A nanobody against a heavy-metal-associated domain

The starting design is a nanobody modelled with its CDR3 loop lying along an exposed strand of the target, a heavy-metal-associated domain-containing protein from Micromonosporaceae. All structures and binding effects here are computed, not measured, and may be mistaken.

Target sequence: MSVASRYTASGMTCEHCVRAVSGAISSLAGVESVVVDLASGRVDVRSQAPLERSEVERVMQDAGYEVRADAGREVRV

Starting nanobody: QVQLVESGGGLVQAGGSLRLSCAASGSTFIFDSMGWYRQAPGKQRELVAVITSDGSTEYADSVEGRSTISSDNAKNTVYLQLSSLKPEDTAVYYCNAIYESRDGRFLLEAYWGQGTQVTVSS

Modelled complex:
Amino acid sequence: MSVASRYTASGMTCEHCVRAVSGAISSLAGVESVVVDLASGRVDVRSQAPLERSEVERVMQDAGYEVRADAGREVRV
Amino acid sequence: QVQLVESGGGLVQAGGSLRLSCAASGSTFIFDSMGWYRQAPGKQRELVAVITSDGSTEYADSVEGRSTISSDNAKNTVYLQLSSLKPEDTAVYYCNAIYESRDGRFLLEAYWGQGTQVTVSS
Repeated sequence: MSVASRYTASGMTCEHCVRAVSGAISSLAGVESVVVDLASGRVDVRSQAPLERSEVERVMQDAGYEVRADAGREVRV
Repeated sequence: QVQLVESGGGLVQAGGSLRLSCAASGSTFIFDSMGWYRQAPGKQRELVAVITSDGSTEYADSVEGRSTISSDNAKNTVYLQLSSLKPEDTAVYYCNAIYESRDGRFLLEAYWGQGTQVTVSS
């Protein structure tokens, strides 16, 4: 069973950015995949359990990316 | 439901070699790139090597000259040959794959494996 969560991040313009963001998010336990829409900055994360938003924000900030406060929250899959 | 499964890790003496393999299952597409990252305890995950579907490669400075990344024709399996191993190469090695949608959108799907332990004893 997987949980989906959604974030909006600024500054992602290329594939290197996707690797950096997804690598940072994947350092959190249980992350299965990360889908990035470069046009909108949307980041969709699938994980085994719900992620703490503050943990996601921290790892993304450490990687140099800011998460928007208005990022959508998605229901469990 | 794509899964990346790493194999080939283990314990090796300094100066030795290992070949890591990563196979994707559940994919109905060929990835645009695949690669390897590693993470030692208490450190950030760092790039080791990446290969793109066109055959281009990129290596971290720390392993350049001691590693070779390659893929098979299906592009859903990637290999990393590590040689002249040093204790500082000790880490969990993670496989990564990127798929870019070609339908006029720039959606990038990133997949990560659970990792395989490489331990280099001095």

Numbering runs sequentially along each chain, without an antibody scheme. Binder Phe106, Leu108 and Ala110 form backbone hydrogen bonds with target Leu38, Val36 and Val34, as neighbouring strands do in a sheet. Between them, binder Leu107, Glu109 and Tyr111 rest against target Asp37, Val35 and Ser33. Beside the strand is a target helix, where binder Ser33 hydrogen-bonds to Glu15 and Arg19, and binder Trp112 to Ser22. Each step makes replacements in the incumbent, the best binder so far, and is compared with it.

What happens with p.Ala110Val and p.Tyr111His in CDR3? The pair underperforms in silico. Binder Ala110 bonds to the backbone of target Val34 and Tyr111 leans on target Ser33, but the variant cannot be placed reliably. Valine adds branching and histidine shrinks the ring; either could disturb this stretch.

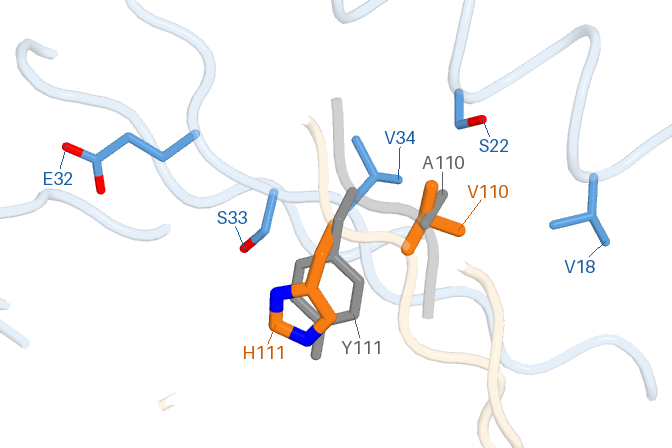
Binder p.Ala110Val and p.Tyr111His near target Ser22, Ser33 and Val34, with old side chains gray, new ones orange and target residues blue. Each close-up shows one of several predicted models, with close polar atoms joined by dashes; the description keeps to bonds found in a majority of the models.

How does p.Glu58Ser in CDR2 fare with p.Ile98Phe in CDR3? Predicted affinity is lower. Binder Glu58 only grazes target His16, whereas Ile98 sits against target Glu15 and Arg19. A rigid ring might fit poorly there, but the new complex is too uncertain to blame either replacement.

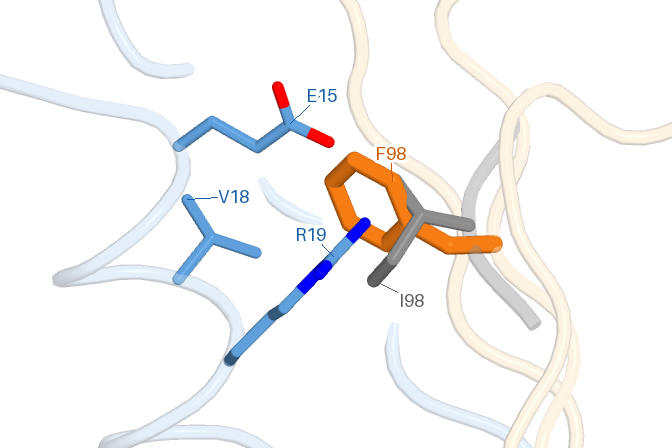
Binder p.Ile98Phe near target Glu15, Val18 and Arg19.

What does p.Leu107Thr do alone? It underperforms the incumbent in silico. Binder Leu107 lies against target Asp37, and the shorter, polar threonine may give up some of that surface in this setting. No dependable arrangement emerges to test the idea.

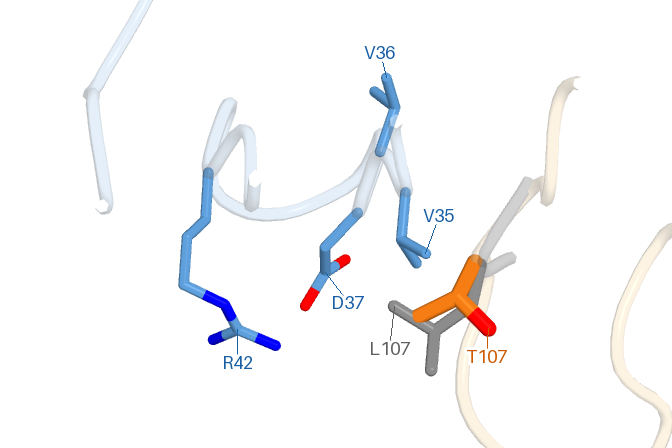
Binder p.Leu107Thr near target Val35, Val36 and Asp37.

And p.Glu109Asp together with p.Tyr111Arg? Predicted affinity drops. Binder Glu109 and Tyr111 cover target Val35 and Ser33, and the variant's position is unresolved. Aspartate holds its charge nearer the backbone and arginine has no aromatic face, so both are plausibly poorer covers for this strand.

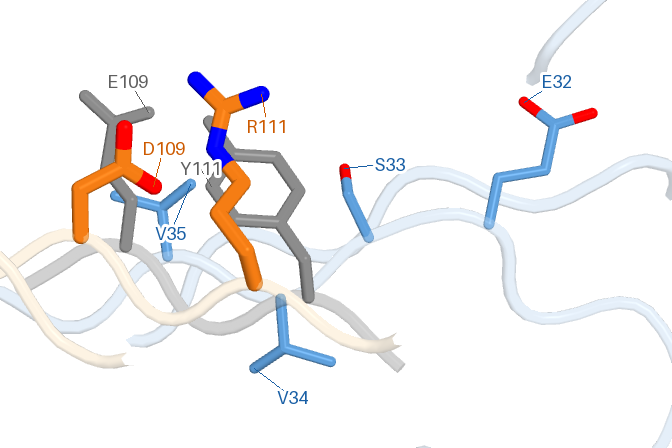
Binder p.Glu109Asp and p.Tyr111Arg near target Ser33 and Val35.

What comes of p.Arg105Lys with p.Leu108Gly? This variant underperforms in silico and settles into no trustworthy binding mode. Binder Arg105 has no lasting contact here, while Leu108 touches target Glu15, Val18 and Leu38. Glycine removes that hydrophobic side chain and loosens the backbone, making it the likelier cause. The starting design remains the incumbent.

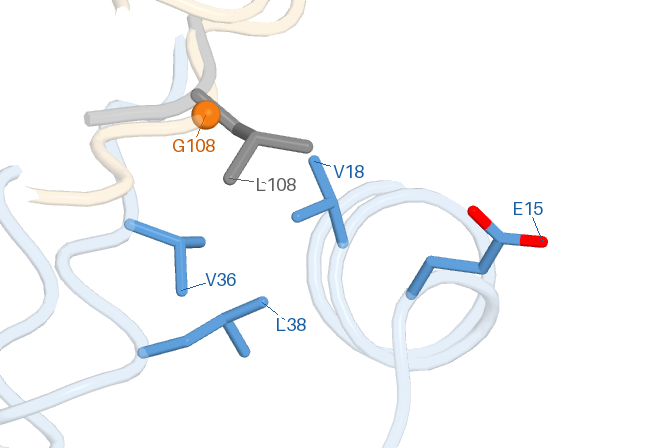
Binder p.Leu108Gly near target Glu15, Val18, Val36 and Leu38.

How do p.Leu108Ile and p.Glu109Trp compare? Predicted affinity is much higher, and both are carried forward. Binder Ile108 keeps the backbone bond to target Val36 and the contact with Val18, but meets Arg19 in place of Glu15 and Leu38. Binder Trp109 takes over against target Val35. Isoleucine favors extended strands, and tryptophan is a less polar neighbour for valine, so either may help.

The whole binder also shifts. Its Ser33 loses the hydrogen bonds to target Glu15 and Arg19, and its Ile98 leaves Arg19. In exchange, binder Glu100 forms a salt bridge with target Arg19, binder Arg102 forms one with target Glu15, and binder Gln1 reaches target Arg46. The gain may owe much to this rearrangement.

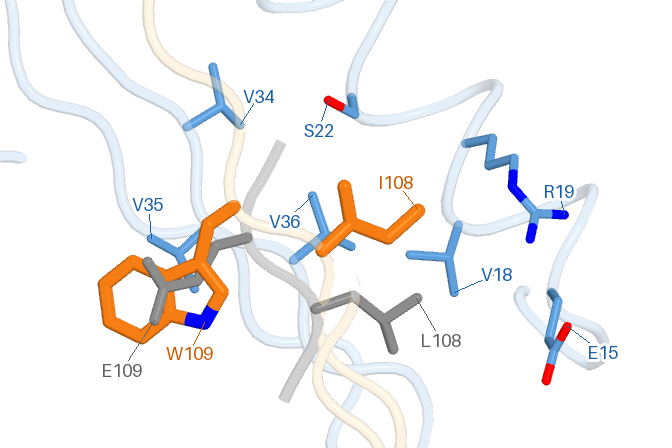
Binder p.Leu108Ile and p.Glu109Trp near target Val18, Arg19, Val35 and Val36.

What follows from p.Arg102Tyr and p.Tyr111Arg? The design underperforms badly in silico, with no reliable placement. Binder Arg102 pairs with target Glu15, despite lying near the like charge of Arg19, and neutral tyrosine cannot make that salt bridge. The binder's ring over target Ser33 disappears too, so the cost cannot be divided between them.

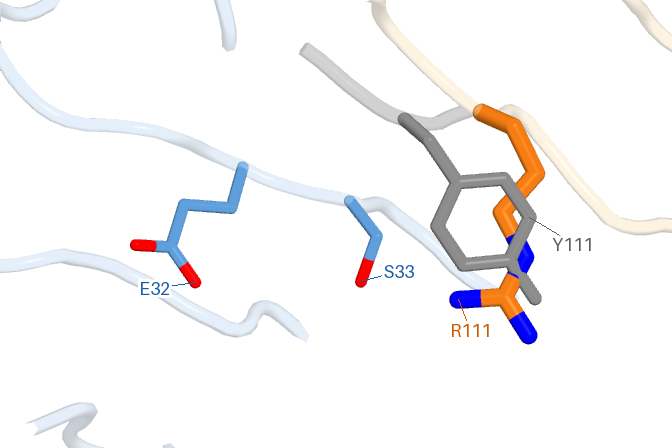
Binder p.Tyr111Arg near target Glu32 and Ser33.

What about p.Leu107Thr combined with p.Ala110Ser? The pair outperforms the incumbent in silico and is kept. Binder Thr107 stays against target Asp37 and adds a hydrogen bond, which leucine's side chain cannot offer. Binder Ser110 remains small and preserves the backbone bond to target Val34, while binder Gln1 leaves target Arg46. Threonine alone did worse in the starting design, so its value may depend on the shifted binder or the accompanying serine.

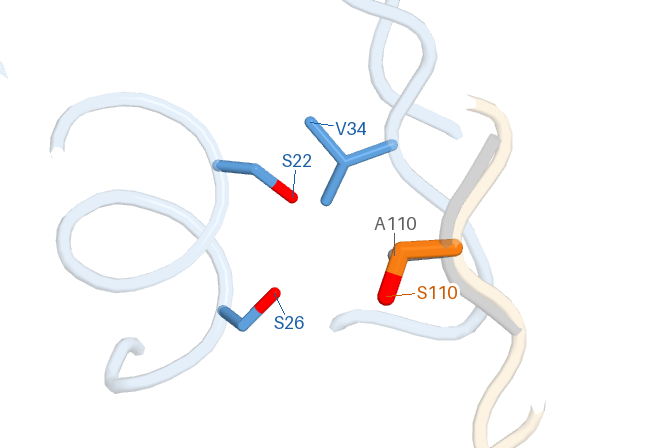
Binder p.Ala110Ser near target Ser22, Ser26 and Val34.

Where do p.Ile108Ala and p.Ser110Tyr lead? Predicted affinity is lower, and the incumbent stays. Both backbone bonds survive, but binder Ala108 no longer reaches target Val18 or Arg19, while Tyr110 extends to target Arg19 and Ser22. Binder Val2 gains a backbone hydrogen bond to target Arg46, and Thr107 fits less closely against target Asp37. The added ring apparently does not make up for the lost isoleucine, and may itself be a burden.

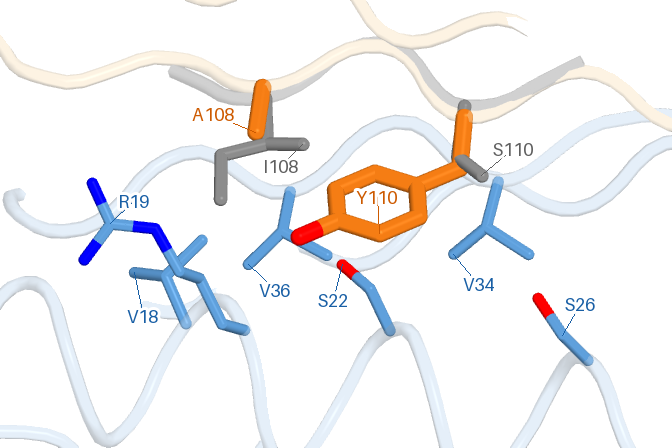
Binder p.Ser110Tyr and p.Ile108Ala near target Val18, Arg19, Ser22 and Val34.

What is the effect of p.Trp109Thr? It outperforms in silico and becomes part of the incumbent. Binder Thr109 contacts target Val35 just as tryptophan does, so a large ring seems unnecessary. Threonine's branched side chain suits a strand, which may explain the gain. Elsewhere, binder Val2 bonds through its backbone to target Arg46, and Thr107 loses its snug fit against target Asp37 while retaining the hydrogen bond.

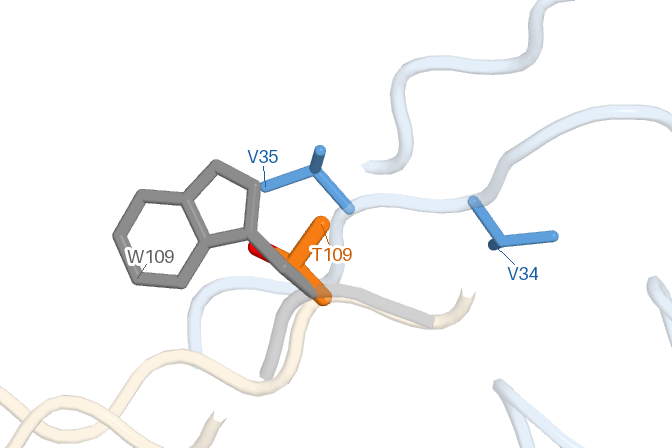
Binder p.Trp109Thr near target Val34 and Val35.

Does p.Tyr111Trp make a difference? Predicted affinity is essentially unchanged, so tyrosine stays. Either ring rests on target Ser33. Binder Val2 loses its bond to target Arg46 and binder Trp112 its side-on contact with target Glu32, at no evident net cost.

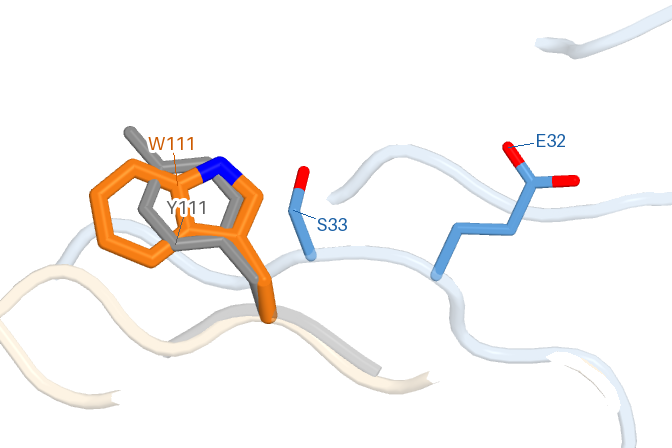
Binder p.Tyr111Trp near target Glu32 and Ser33.

How does p.Phe29Glu in CDR1 do alongside p.Ser110Tyr? Predicted affinity falls sharply. Binder position 29 has no steady hold on the target in either form. Binder Tyr110 keeps the backbone bond to target Val34 and presses against Ser22. Binder Arg105 gains a hydrogen bond to target Ser40, but those from binder Arg45 to the target's Ser26 backbone and from Thr107 to target Asp37 vanish. The ring may be nudging the partners out of alignment.

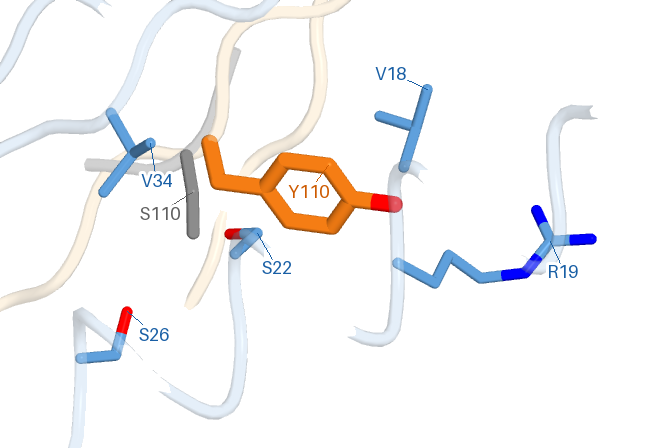
Binder p.Ser110Tyr near target Arg19, Ser22, Ser26 and Val34.

What results when p.Asp103Arg accompanies p.Ser110Tyr? The variant underperforms by a wide margin in silico. Neither residue at binder position 103 engages the target steadily, while Tyr110 meets target Val18, Arg19 and Ser22. The salt bridges from binder Glu100 and Arg102 both break, and Glu100 ends up near target Glu15, another negative charge. The ring or the charge reversal could be reshaping the loop.

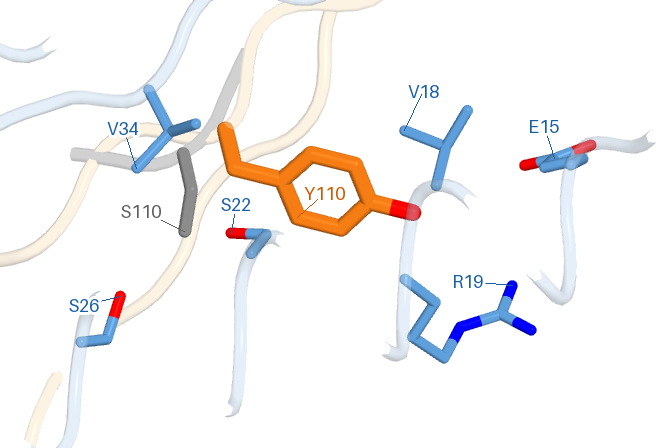
Binder p.Ser110Tyr near target Glu15, Val18, Arg19 and Ser22.

And p.Ser101Asp with p.Ser110Tyr? Predicted affinity is far lower. Binder position 101 makes no stable contact before or after, and Tyr110 again meets target Ser22. Binder Glu100 trades its salt bridge with target Arg19 for proximity to Glu15, and binder Phe106 leaves target Val18. Tyrosine is the common thread, though the added charge could contribute.

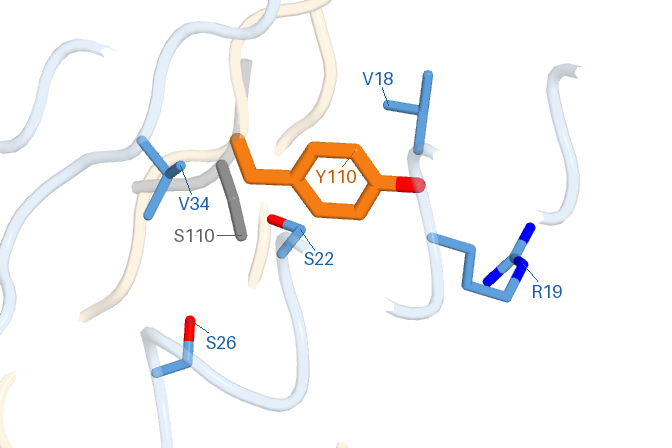
Binder p.Ser110Tyr near target Val18, Arg19 and Ser22.

What do p.Arg105Ser and p.Ile108Ala produce? The result heavily underperforms in silico, and its placement is uncertain. In the present incumbent, binder Arg105 lies against target Asp37 and forms a salt bridge with it, while Ile108 contacts target Val18 and Arg19. Serine lacks the charge and alanine the reach, so the design probably loses both electrostatic and hydrophobic support.

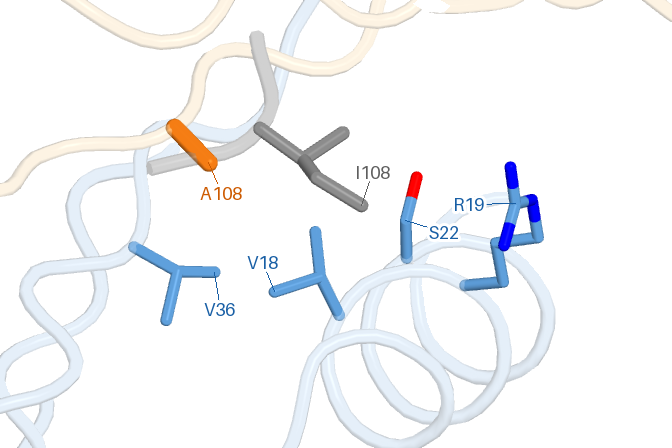
Binder p.Ile108Ala near target Val18, Arg19 and Val36.

How does p.Tyr111Phe compare? It roughly matches the incumbent in silico and is not adopted. Binder Phe111 lies on target Ser33 as tyrosine does, suggesting that the hydroxyl adds little. Together with the tryptophan result, this points to a position that accepts large aromatic rings fairly interchangeably.

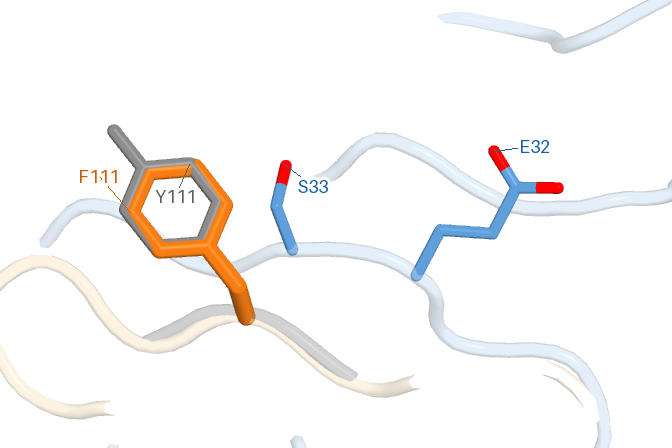
Binder p.Tyr111Phe near target Glu32 and Ser33.

What happens with p.Arg105Gly and p.Ser110Phe? Predicted affinity is much lower. Binder Gly105 gives up the salt bridge to target Asp37, while Phe110 keeps the backbone bond to target Val34 and meets Arg19 and Ser22. Binder Phe106 also leaves target Val18, and Val2 loses target Arg46. Both the missing charge and the added bulk are plausible causes.

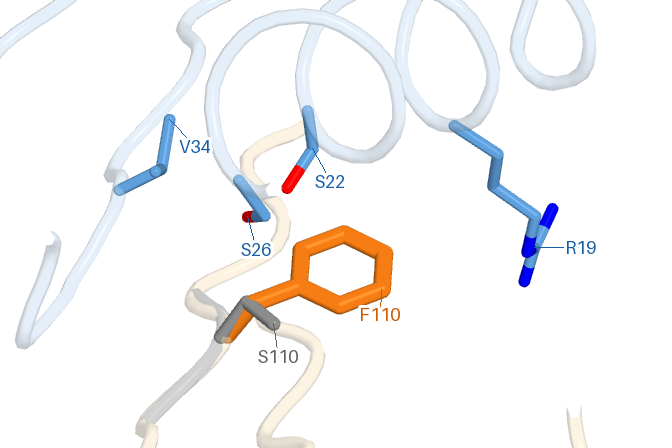
Binder p.Ser110Phe near target Arg19, Ser22 and Val34.

What does p.Ser110Tyr do by itself? It underperforms greatly in silico, so this replacement is enough to cause a large predicted loss. The backbone bond to target Val34 holds, and the ring meets target Ser22. Binder Thr107 lies against target Asp37 but no longer hydrogen-bonds to it, and binder Arg45 loses its bond to target Ser26. The space between the target's strand and helix seems to accommodate a ring only by disturbing contacts elsewhere.

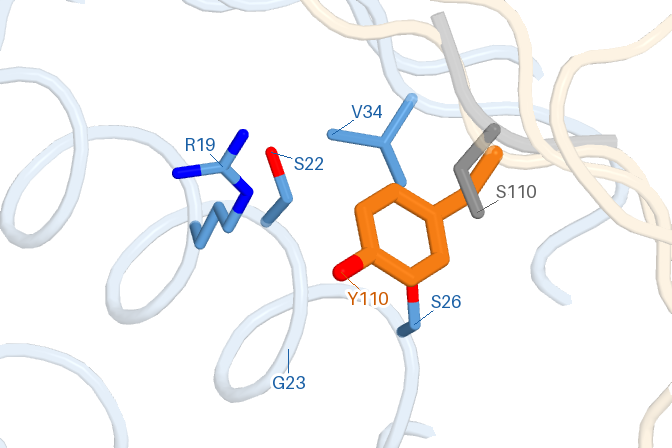
Binder p.Ser110Tyr near target Arg19, Ser22, Gly23, Ser26 and Val34.

The best design overall is the incumbent reached with p.Trp109Thr. Relative to the start it carries p.Leu107Thr, p.Leu108Ile, p.Glu109Thr and p.Ala110Ser. Its predicted affinity is far higher, and its interface is modelled with confidence.

Final nanobody: QVQLVESGGGLVQAGGSLRLSCAASGSTFIFDSMGWYRQAPGKQRELVAVITSDGSTEYADSVEGRSTISSDNAKNTVYLQLSSLKPEDTAVYYCNAIYESRDGRFTITSYWGQGTQVTVSS

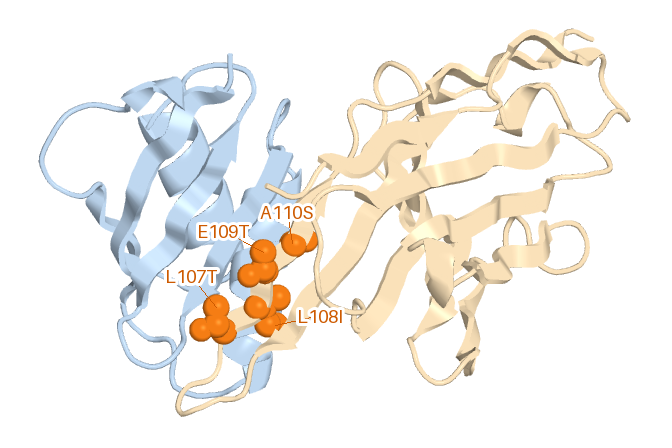
The whole final complex, with the target pale blue, the binder pale orange and the side chains that differ from the start as orange spheres.

The predictions favor a binder that extends the target's sheet, with the backbones of binder positions 106, 108, 110 and 112 paired to target Leu38, Val36, Val34 and Glu32. On the side facing the helix, they favor hydrophobic cover for target Val18 from Phe106 and Ile108, followed by a small residue such as serine at 110. On the other side, they favor threonine at 107 to hydrogen-bond with target Asp37 in the shifted arrangement, compact threonine at 109 against target Val35, and tyrosine, phenylalanine or tryptophan at 111 over target Ser33.

Around this strand, the favored design matches charges: binder Glu100 with target Arg19, Arg102 with target Glu15, and Arg105 with target Asp37. Framework residues Arg45 and Trp112 hold target Ser26, and Val2 reaches target Arg46. The clearest thing to avoid is a bulky ring at binder position 110, even though it adds contacts. Shrinking position 108, removing the arginines at 102 or 105, and putting arginine or histidine at 111 also look unfavorable in the predictions, though each is seen only alongside another replacement.